Editing a nanobody against GTP pyrophosphokinase YwaC

The target was GTP pyrophosphokinase YwaC from Bacillota, possibly one domain of it: MDKLLVDEKDITLLKESEMLHGSYQEMVEMRLLYNAAIKQISTKLEILNEEFNVKNARNPIHHVEARLKSPQSIIKKLNLKSMDISITSAKQLNDIAGIRVVCGYLDDVYNIAEMLLMQTDIKLVKYQDYIKQPNFNGYRSLHLDIEVPVFLSDHIENVIVEVQIRTVAQDFWASLEHDIRYKSDKYIPQDICDDMLQSANEIAEIDLKMQETFKKIQNI

The starting nanobody, numbered sequentially along the chain rather than by an antibody scheme, was: QVQLQESGGGLVQSGGSLRLSCAASRNILRPIEMGWYRQAPGNQRELVASITLLFDIEYVDSVKGRFTISRDIAENTVYLQMNSLNPEDTAVYYCKGRLRIRGRDYDYWGKGTQVTVSS

Here is the predicted structure of the unmutated complex.
């Protein structure tokens, strides 16, 4: 069966299936399912962005990014949760598929979340508002774990996707914080951590100022 | 059409607890906000608690710490856990839902459920 795996994608999928103690076919089906869920949610976001533009002459969404969690990250998370390494166990995680929605203004973040949650085929599984209650390091974003039905040829599979909704400014900070942590590997002095937190707070103040400026211009 | 069905009212002794629930019909649209109001005889209807799709919660001061509102978005259902009840909480409790349709807000009310707290 796998003797005909001649391209890089097939070899990668075989390696990934072996890491998760599953078959090649199971891995192919898992990727199909989670990518289908990403497509459905991305399409909803595109429609909502276009509808908003028709009504308001601007797009609240700057861009959308999507990803699937790597097998290494899956294994790490399963171990942290004391779960068996398997594709069945992996499917119980909320973040196999991730979507990041980057918006212009703070109000856009909440407007997009509200419009998405009004969709009757979306089930909210978890809601974390890190904008109102930031992480210890100043990370700000709105996180939704949502479940959507994927309609296959002969059955329905319900798939959980993690959706992160944030502003351009919040995304700027989060991306640079990730780079700093990656470069330092594992240990970051406290004074640098304090500097990153202060920067997050200053960026949050700028977000508020930019939104207030925009509201003033709308009243001209 | 949206219909709101309340349940869980009744008679309870002071210090007791009740749990109210209110289900909106399973329609195309989900309410952007659901909540509870109450009206005692001779008084105007007052907000007790409200909750939005984004879990923004508001309570009237007199119930803070005693009442808890929660929402099941998938089932279009809102709950009010009422603890440490006192006779002043006696009222008809009304469920309210707010729908947003084409930029306009429409408020829908339940028929109410009686809550009576004896001393």
């Amino acid at each position: 069966m796998d003797k005909l795996l001649v391209d890089e994608k097939d070899i990668t999928l075989l390696k990934e299936s072996e890491m998760l103690h599953g078959s090649y076919q199971e891995m192919v089906e898992m990727r199909l399912l989670y990518n289908a869920a990403i497509k459905q949610i991305s399409t909803k976001l595109e429609i909502l962005n276009e509808e908003f533009n028709v009504k308001n002459a601007r797009n609240p969404i700057h861009h959308v990014e999507a990803r699937l969690k790597s097998p290494q990250s899956i294994i790490k998370k399963l171990n942290l949760k004391s779960m068996d390494i398997s594709i069945t166990s992996a499917k119980q995680l909320n973040d196999i598929a991730g979507i990041r929605v980057v918006c212009g203004y703070l109000d856009d973040v909440y407007n997009i979340a509200e419009m998405l949650l009004m969709q009757t085929d979306i089930k909210l599984v978890k809601y974390q508002d890190y904008i109102k209650q930031p992480n210890f390091n100043g990370y700000r974003s709105l996180h939704l774990d949502i479940e959507v039905p994927v309609f296959l040829s002969d059955h329905i599979e319900n798939v959980i996707v993690e959706v992160q909704i944030r502003t351009v400014a919040q995304d700027f900070w989060a991306s640079l914080e990730h780079d700093i942590r990656y470069k330092s590997d594992k240990y970051i002095p406290q004074d640098i951590c304090d500097d990153m937190l202060q920067s997050a707070n200053e960026i949050a103040e700028i977000d508020l100022k930019m939104q207030e400026t925009f509201k003033k211009i709308q009243n001209i | 059409q949206v219909q709101l069905q309340e349940s869980g009212g009744g008679l309870v002794q002071s210090g007791g607890s009740l749990r109210l629930s209110c289900a909106a019909s399973r329609n195309i649209l989900r309410p952007i906000e659901m909540g509870w109001y109450r009206q005692a005889p001779g008084n105007q209807r007052e907000l007790v608690a409200s909750i939005t799709l984004l879990f923004d919660i508001e309570y009237v001061d007199s119930v803070k710490g005693r009442f808890t509102i929660s929402r099941d978005i998938a089932e279009n259902t809102v709950y009010l856990q009422m603890n440490s009840l006192n006779p002043e909480d006696t009222a008809v409790y009304y469920c309210k839902g707010r729908l947003r349709i084409r930029g306009r807000d429409y408020d829908y009310w339940g028929k109410g459920t009686q809550v009576t707290v004896s001393s």

All structures and binding effects described here were computed, not measured.

The first design combined R30V in CDR1 with D56M in CDR2, and was predicted to impair binding severely. The nanobody's R30 had hydrogen-bonded to the backbone of target L117, Q119, T120 and I122, where a helix runs into a loop, while resting against M118 and T120. Its D56 had formed a salt bridge with target K132. Valine and methionine can supply neither kind of polar interaction, and the complex could no longer be modelled reliably. Either loss might have been responsible. The starting design remained the incumbent, the best so far.

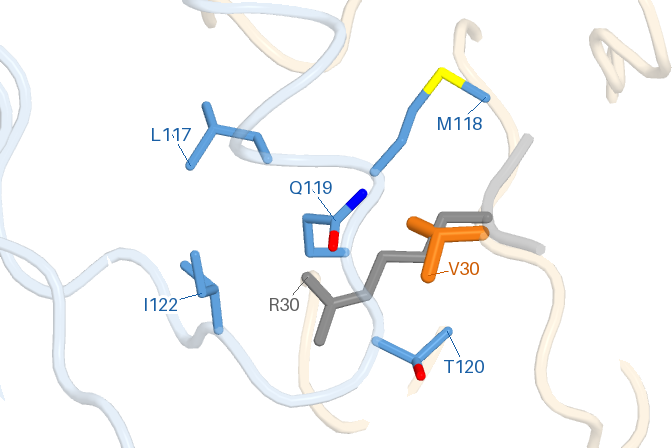
R30V beside target L117, M118, Q119, T120 and I122, with the old side chain gray, the new one orange and target residues blue. Each close-up shows one of several predicted models, with close polar atoms joined by dashes; the discussion ignores those that don't recur across predictions.

For N27T with I32L, both in CDR1, the predicted consequence was a gain in binding. N27 had made no lasting contact, whereas T27 grazed target T120. L32 lay against target E114 and M118, as isoleucine had. Elsewhere, the nanobody's I28 gained a backbone hydrogen bond to target T120 and its I73 met target L124, although CDR3's R100 lost its salt bridge to target E114. Both edits went into the new incumbent.

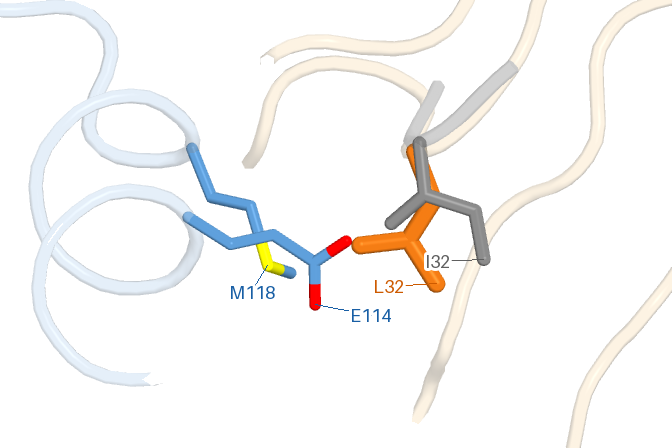
I32L shown with target E114 and M118.

Swapping isoleucine back in with L32I gave a stronger predicted binder. CDR1 position 32 still touched target E114 and M118, and the salt bridge from the nanobody's R100 to E114 returned. Isoleucine branches closer to the backbone than leucine, a shape that perhaps suited this spot better. This design became the incumbent. It differed from the start only by N27T, which pointed to that edit as the source of the earlier gain.

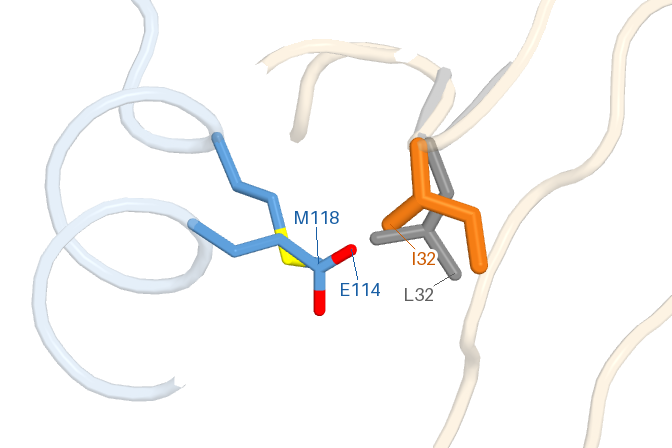
L32I shown with target E114 and M118.

The P31L variant was also computed to bind more strongly. Neither proline nor leucine at this CDR1 position held a steady contact with the target. The nanobody's L53 gained contact with target E114, but I28 lost its hydrogen bond to target T120, and L29 parted from target M118 and Q119. These shifts did not readily explain the gain, though removing proline's constraint on the backbone may have let the loop settle differently. P31L was carried forward.

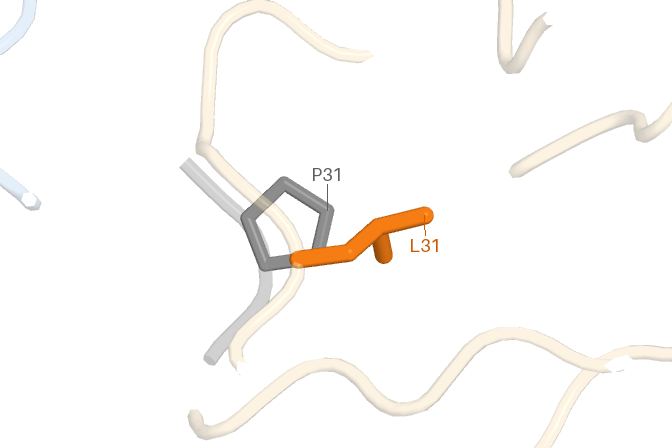
P31L, with no target residue near enough to be drawn.

With L54W and F55Y in CDR2, predicted binding suffered badly. L54 had nestled among target Y110, A113, E114 and Y127, with a backbone hydrogen bond to Y127, while F55 lay against L124 and Y127 on a target strand. The variant yielded no trustworthy complex. Tryptophan may have been too bulky for the space between helix and strand, or tyrosine's hydroxyl may have fitted poorly, but the two effects could not be separated. The incumbent stayed.

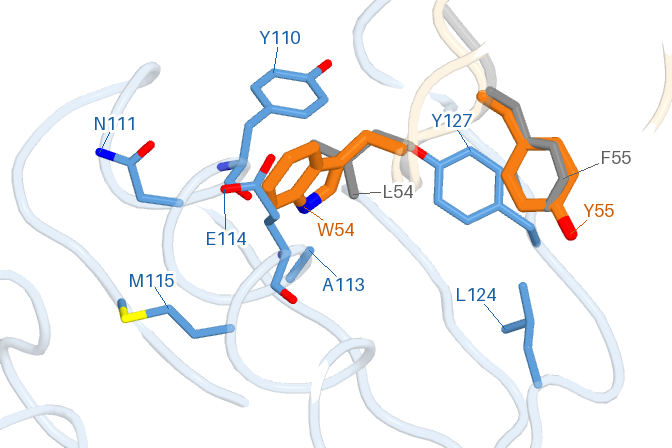
L54W and F55Y laid onto the earlier design's pose, near target residues including Y110, A113, E114, L124 and Y127.

The short version for L53V with L54V, also in CDR2, was better predicted binding. V53 kept leucine's contacts with target E114 and M118 and added L117. V54 gave up target Y110 and its packing against Y127, but retained A113, E114 and the backbone hydrogen bond to Y127. The shorter side chains plausibly let the loop sit closer to the helix. The gain came even though the nanobody's D56 and R100 both lost their salt bridges, suggesting that those were dispensable. The two valines joined the incumbent together.

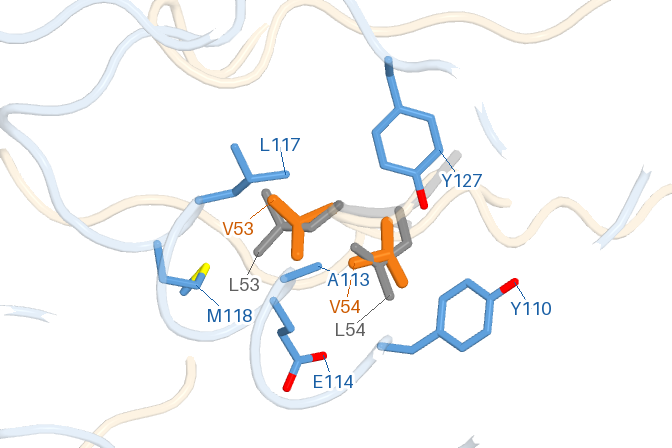
L53V and L54V shown with target Y110, A113, E114, L117, M118 and Y127.

R30L, made alone in CDR1, appeared in the predictions to weaken binding drastically. Arginine's long side chain had rested on target M118 and T120, and its tip could donate several hydrogen bonds to the backbone from L117 to I122. Leucine offers a nonpolar surface but no donors, and no dependable binding arrangement emerged. This single edit singled out R30 as a likely anchor, and the incumbent kept it.

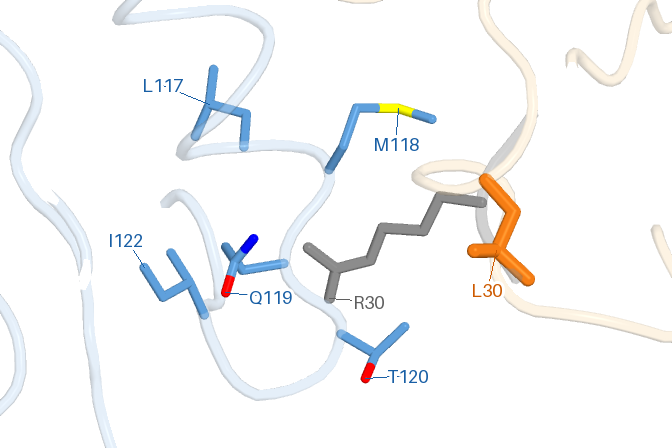
R30L laid onto the earlier design's pose, beside target L117, M118, Q119, T120 and I122.

The computed consequence of I28V with R30H, both in CDR1, was a loss of binding. V28 brushed target T120 just as I28 had. H30 kept a hydrogen bond to the backbone of target L117 and contact with M118, but lost the bonds to Q119, T120 and I122. Histidine can donate a hydrogen bond but lacks arginine's reach, which probably accounted for the decline, although it was not tested alone. Neither edit was kept.

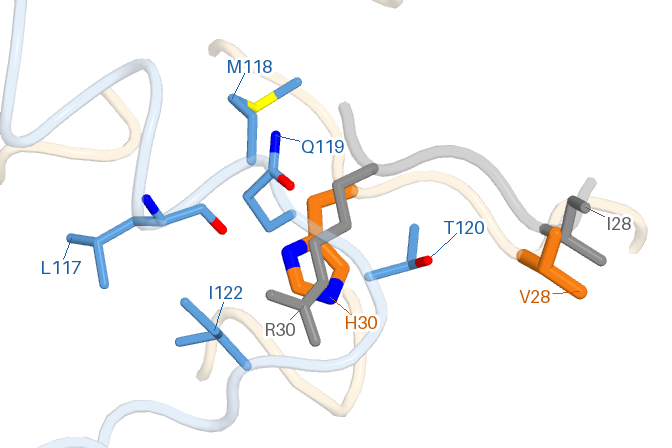
R30H, from the design that also carried I28V, beside target L117, M118, Q119, T120 and I122.

Swapping in R30L and F55W left a far weaker predicted binder, with no reliable placement on the target. The design gave up CDR1's hydrogen bonds to the target backbone and put a larger ring where CDR2's F55 had met target L124 and Y127. Because R30L had been just as disruptive alone, the result said little about tryptophan at position 55. The incumbent was unchanged.

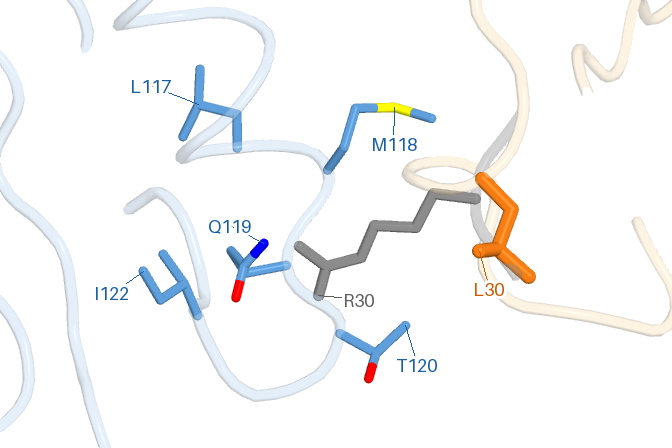
R30L, from the design that also carried F55W, laid onto the earlier design's pose near target L117 to T120 and I122.

All told, the V53G variant was predicted to bind much more weakly. In CDR2, V53 had covered target E114, L117 and M118 on the face of the helix. With glycine, the modelled complex became uncertain. Removing the side chain presumably left that patch uncovered and made the loop more flexible. Shortening leucine to valine had been compatible with a gain, but some nonpolar bulk seemed necessary, and V53 stayed.

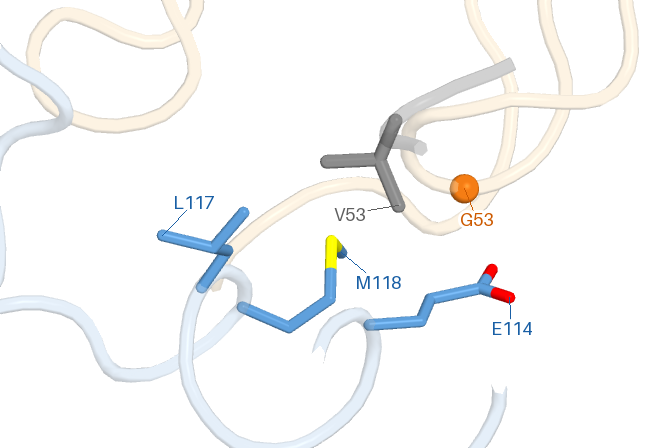
V53G shown with target E114, L117 and M118.

When I32L in CDR1 was paired with F55N in CDR2, computed binding fell sharply. I32 had touched target E114 and M118, and F55 had lain on target L124 and Y127, but the variant had no convincing docked position. Leucine at 32 had preserved the complex earlier, so suspicion fell mainly on asparagine, a small, polar substitute for a phenyl ring on a hydrophobic surface. That remained an inference, and both edits were dropped.

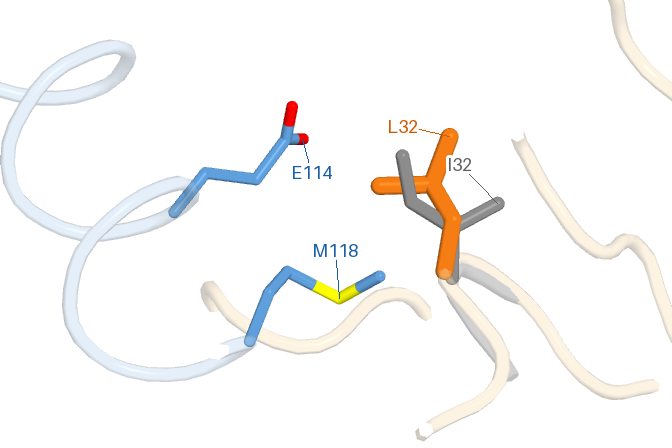
I32L, from the design that also carried F55N, shown with target E114 and M118.

For R30H in CDR1 with V54L in CDR2, the forecast was much worse binding. H30 touched target M118 and T120 and hydrogen-bonded to the backbone of M118 and Q119, but arginine's bonds to L117, T120 and I122 were gone. L54 regained target Y110. The nanobody's D56 recovered its salt bridge to target K132, while its L29 and A74 met target M118 and K123, respectively. These additions evidently did not make up for the edits, though the contacts did not fully explain so large a drop. The incumbent held.

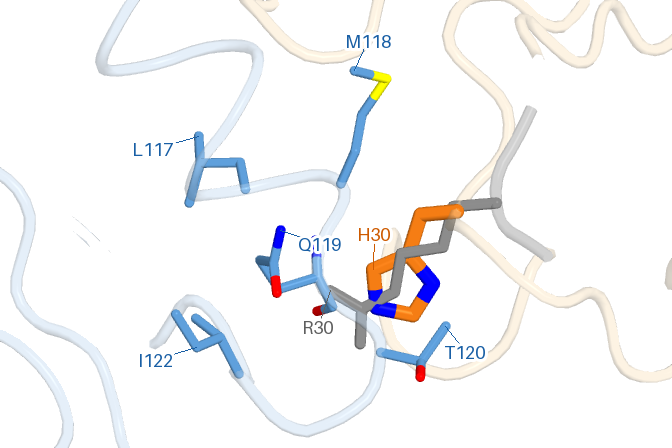
R30H, from the design that also carried V54L, beside target L117, M118, Q119, T120 and I122.

I101S in CDR3 appeared to have essentially no effect on predicted binding. Neither isoleucine nor serine made sustained contact with the target. Exchanging a nonpolar side chain for a small polar one probably mattered little because it lay outside the interface. With nothing gained, the incumbent retained I101.

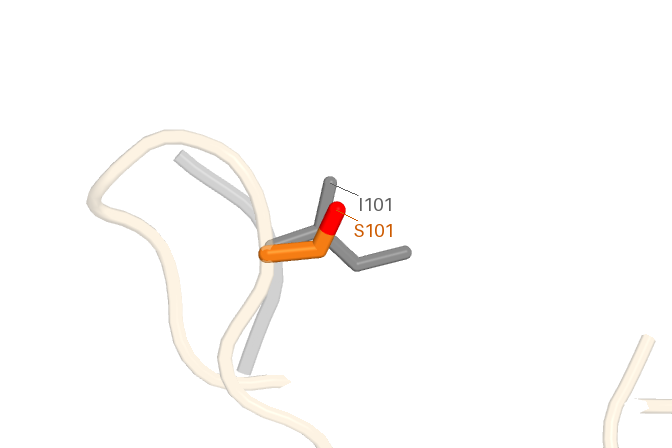
I101S, with no target residue within drawing range.

The predicted consequence of R30L with L31M, both in CDR1, was a heavy loss. The nanobody's L31 had only skimmed target M118, whereas R30 had supplied the hydrogen bonds to the target's helix end and loop. No credible complex was obtained. R30L was sufficient to explain this, so methionine's own effect stayed unknown, beyond its failure to compensate. Neither edit was adopted.

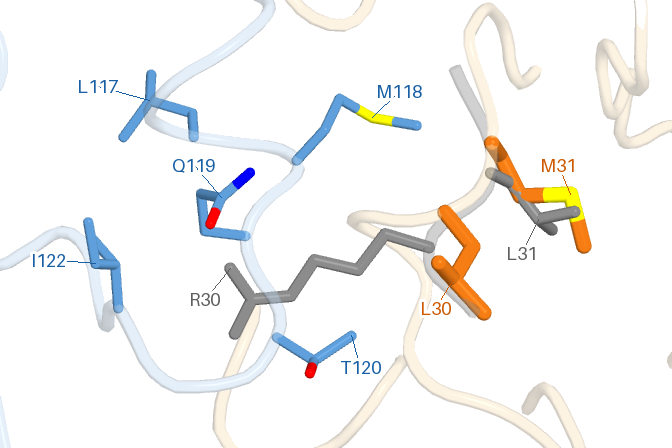
R30L and L31M laid onto the earlier design's pose, near target L117, M118, Q119, T120 and I122.

Swapping in I32D produced a much weaker binder in the calculations, and its position on the target was left unresolved. CDR1's I32 had sat against target E114 and M118. Aspartate would bring a negative charge next to the glutamate and remove nonpolar cover from the methionine. Both effects plausibly contributed, since the two hydrophobic residues tried here had each been able to support a complex. I32 was retained.

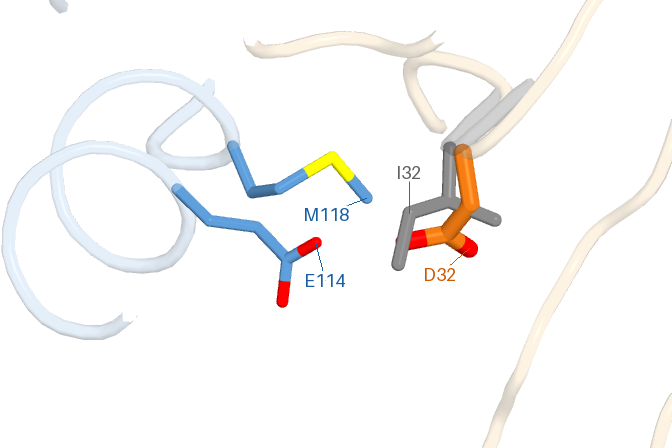
I32D laid onto the earlier design's pose, beside target E114 and M118.

The L29H variant was predicted to bind about as well as the incumbent. Leucine at this CDR1 position had made only glancing contact with target T120, and histidine made none that persisted. So marginal a contact apparently cost little to lose, in contrast to those of the neighboring R30. The edit was not carried forward.

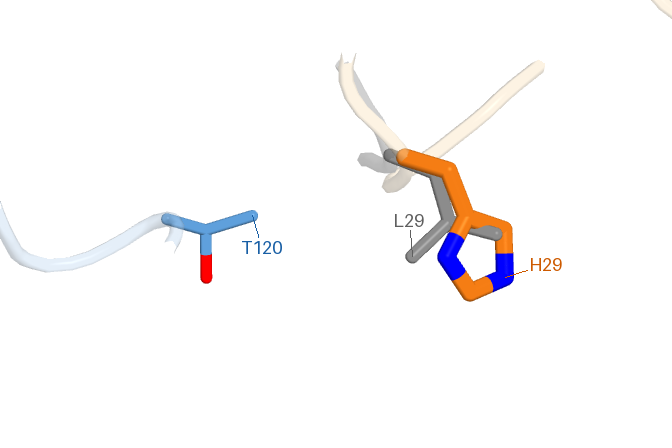
L29H shown with target T120.

With R30I in CDR1, predicted binding deteriorated greatly, and the nanobody could not be placed with any certainty. Isoleucine, like leucine and valine, has no side-chain donor to replace arginine's hydrogen bonds to the backbone of target L117, Q119, T120 and I122. This second single substitution reinforced the inference that nonpolar contact with target M118 and T120 was not enough. The incumbent stood.

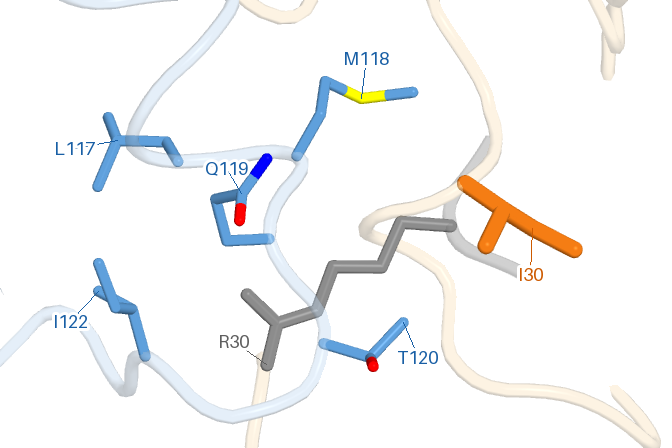
R30I laid onto the earlier design's pose, beside target L117, M118, Q119, T120 and I122.

The best design overall carried N27T, P31L, L53V and L54V. It was predicted to bind far better than the start, through a confidently modelled interface.

Its sequence was: QVQLQESGGGLVQSGGSLRLSCAASRTILRLIEMGWYRQAPGNQRELVASITVVFDIEYVDSVKGRFTISRDIAENTVYLQMNSLNPEDTAVYYCKGRLRIRGRDYDYWGKGTQVTVSS

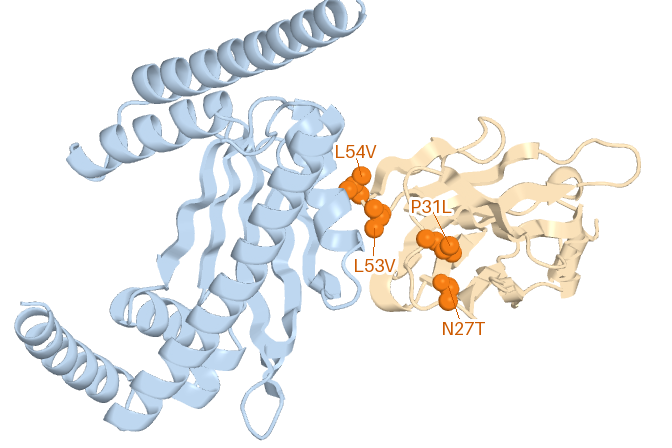
The whole final complex, with the target pale blue, the nanobody pale orange and side chains that differ from the start as orange spheres.

Against this target, the predictions favored an interface carried by nanobody positions 30, 32, 53, 54 and 55. Position 30 called for arginine, whose reach and multiple donors suited the target backbone at L117, Q119, T120 and I122. Around it, they favored compact hydrophobic side chains on the target helix: isoleucine at 32 against E114 and M118, and valines at 53 and 54, tested as a pair, over A113, E114, L117 and M118, with the backbone at 54 bonded to Y127. Phenylalanine at 55 covered target L124 and Y127 and was best left in place, although it was never varied alone.

At the margins, the predictions preferred T27 and L31 for reasons the contacts left unclear, tolerated the changes tried at 29 and 101, and did not require the salt bridges from D56 or R100. They argued against replacing R30, putting an acidic residue at 32, stripping the side chain from 53, or enlarging 54 and 55 together.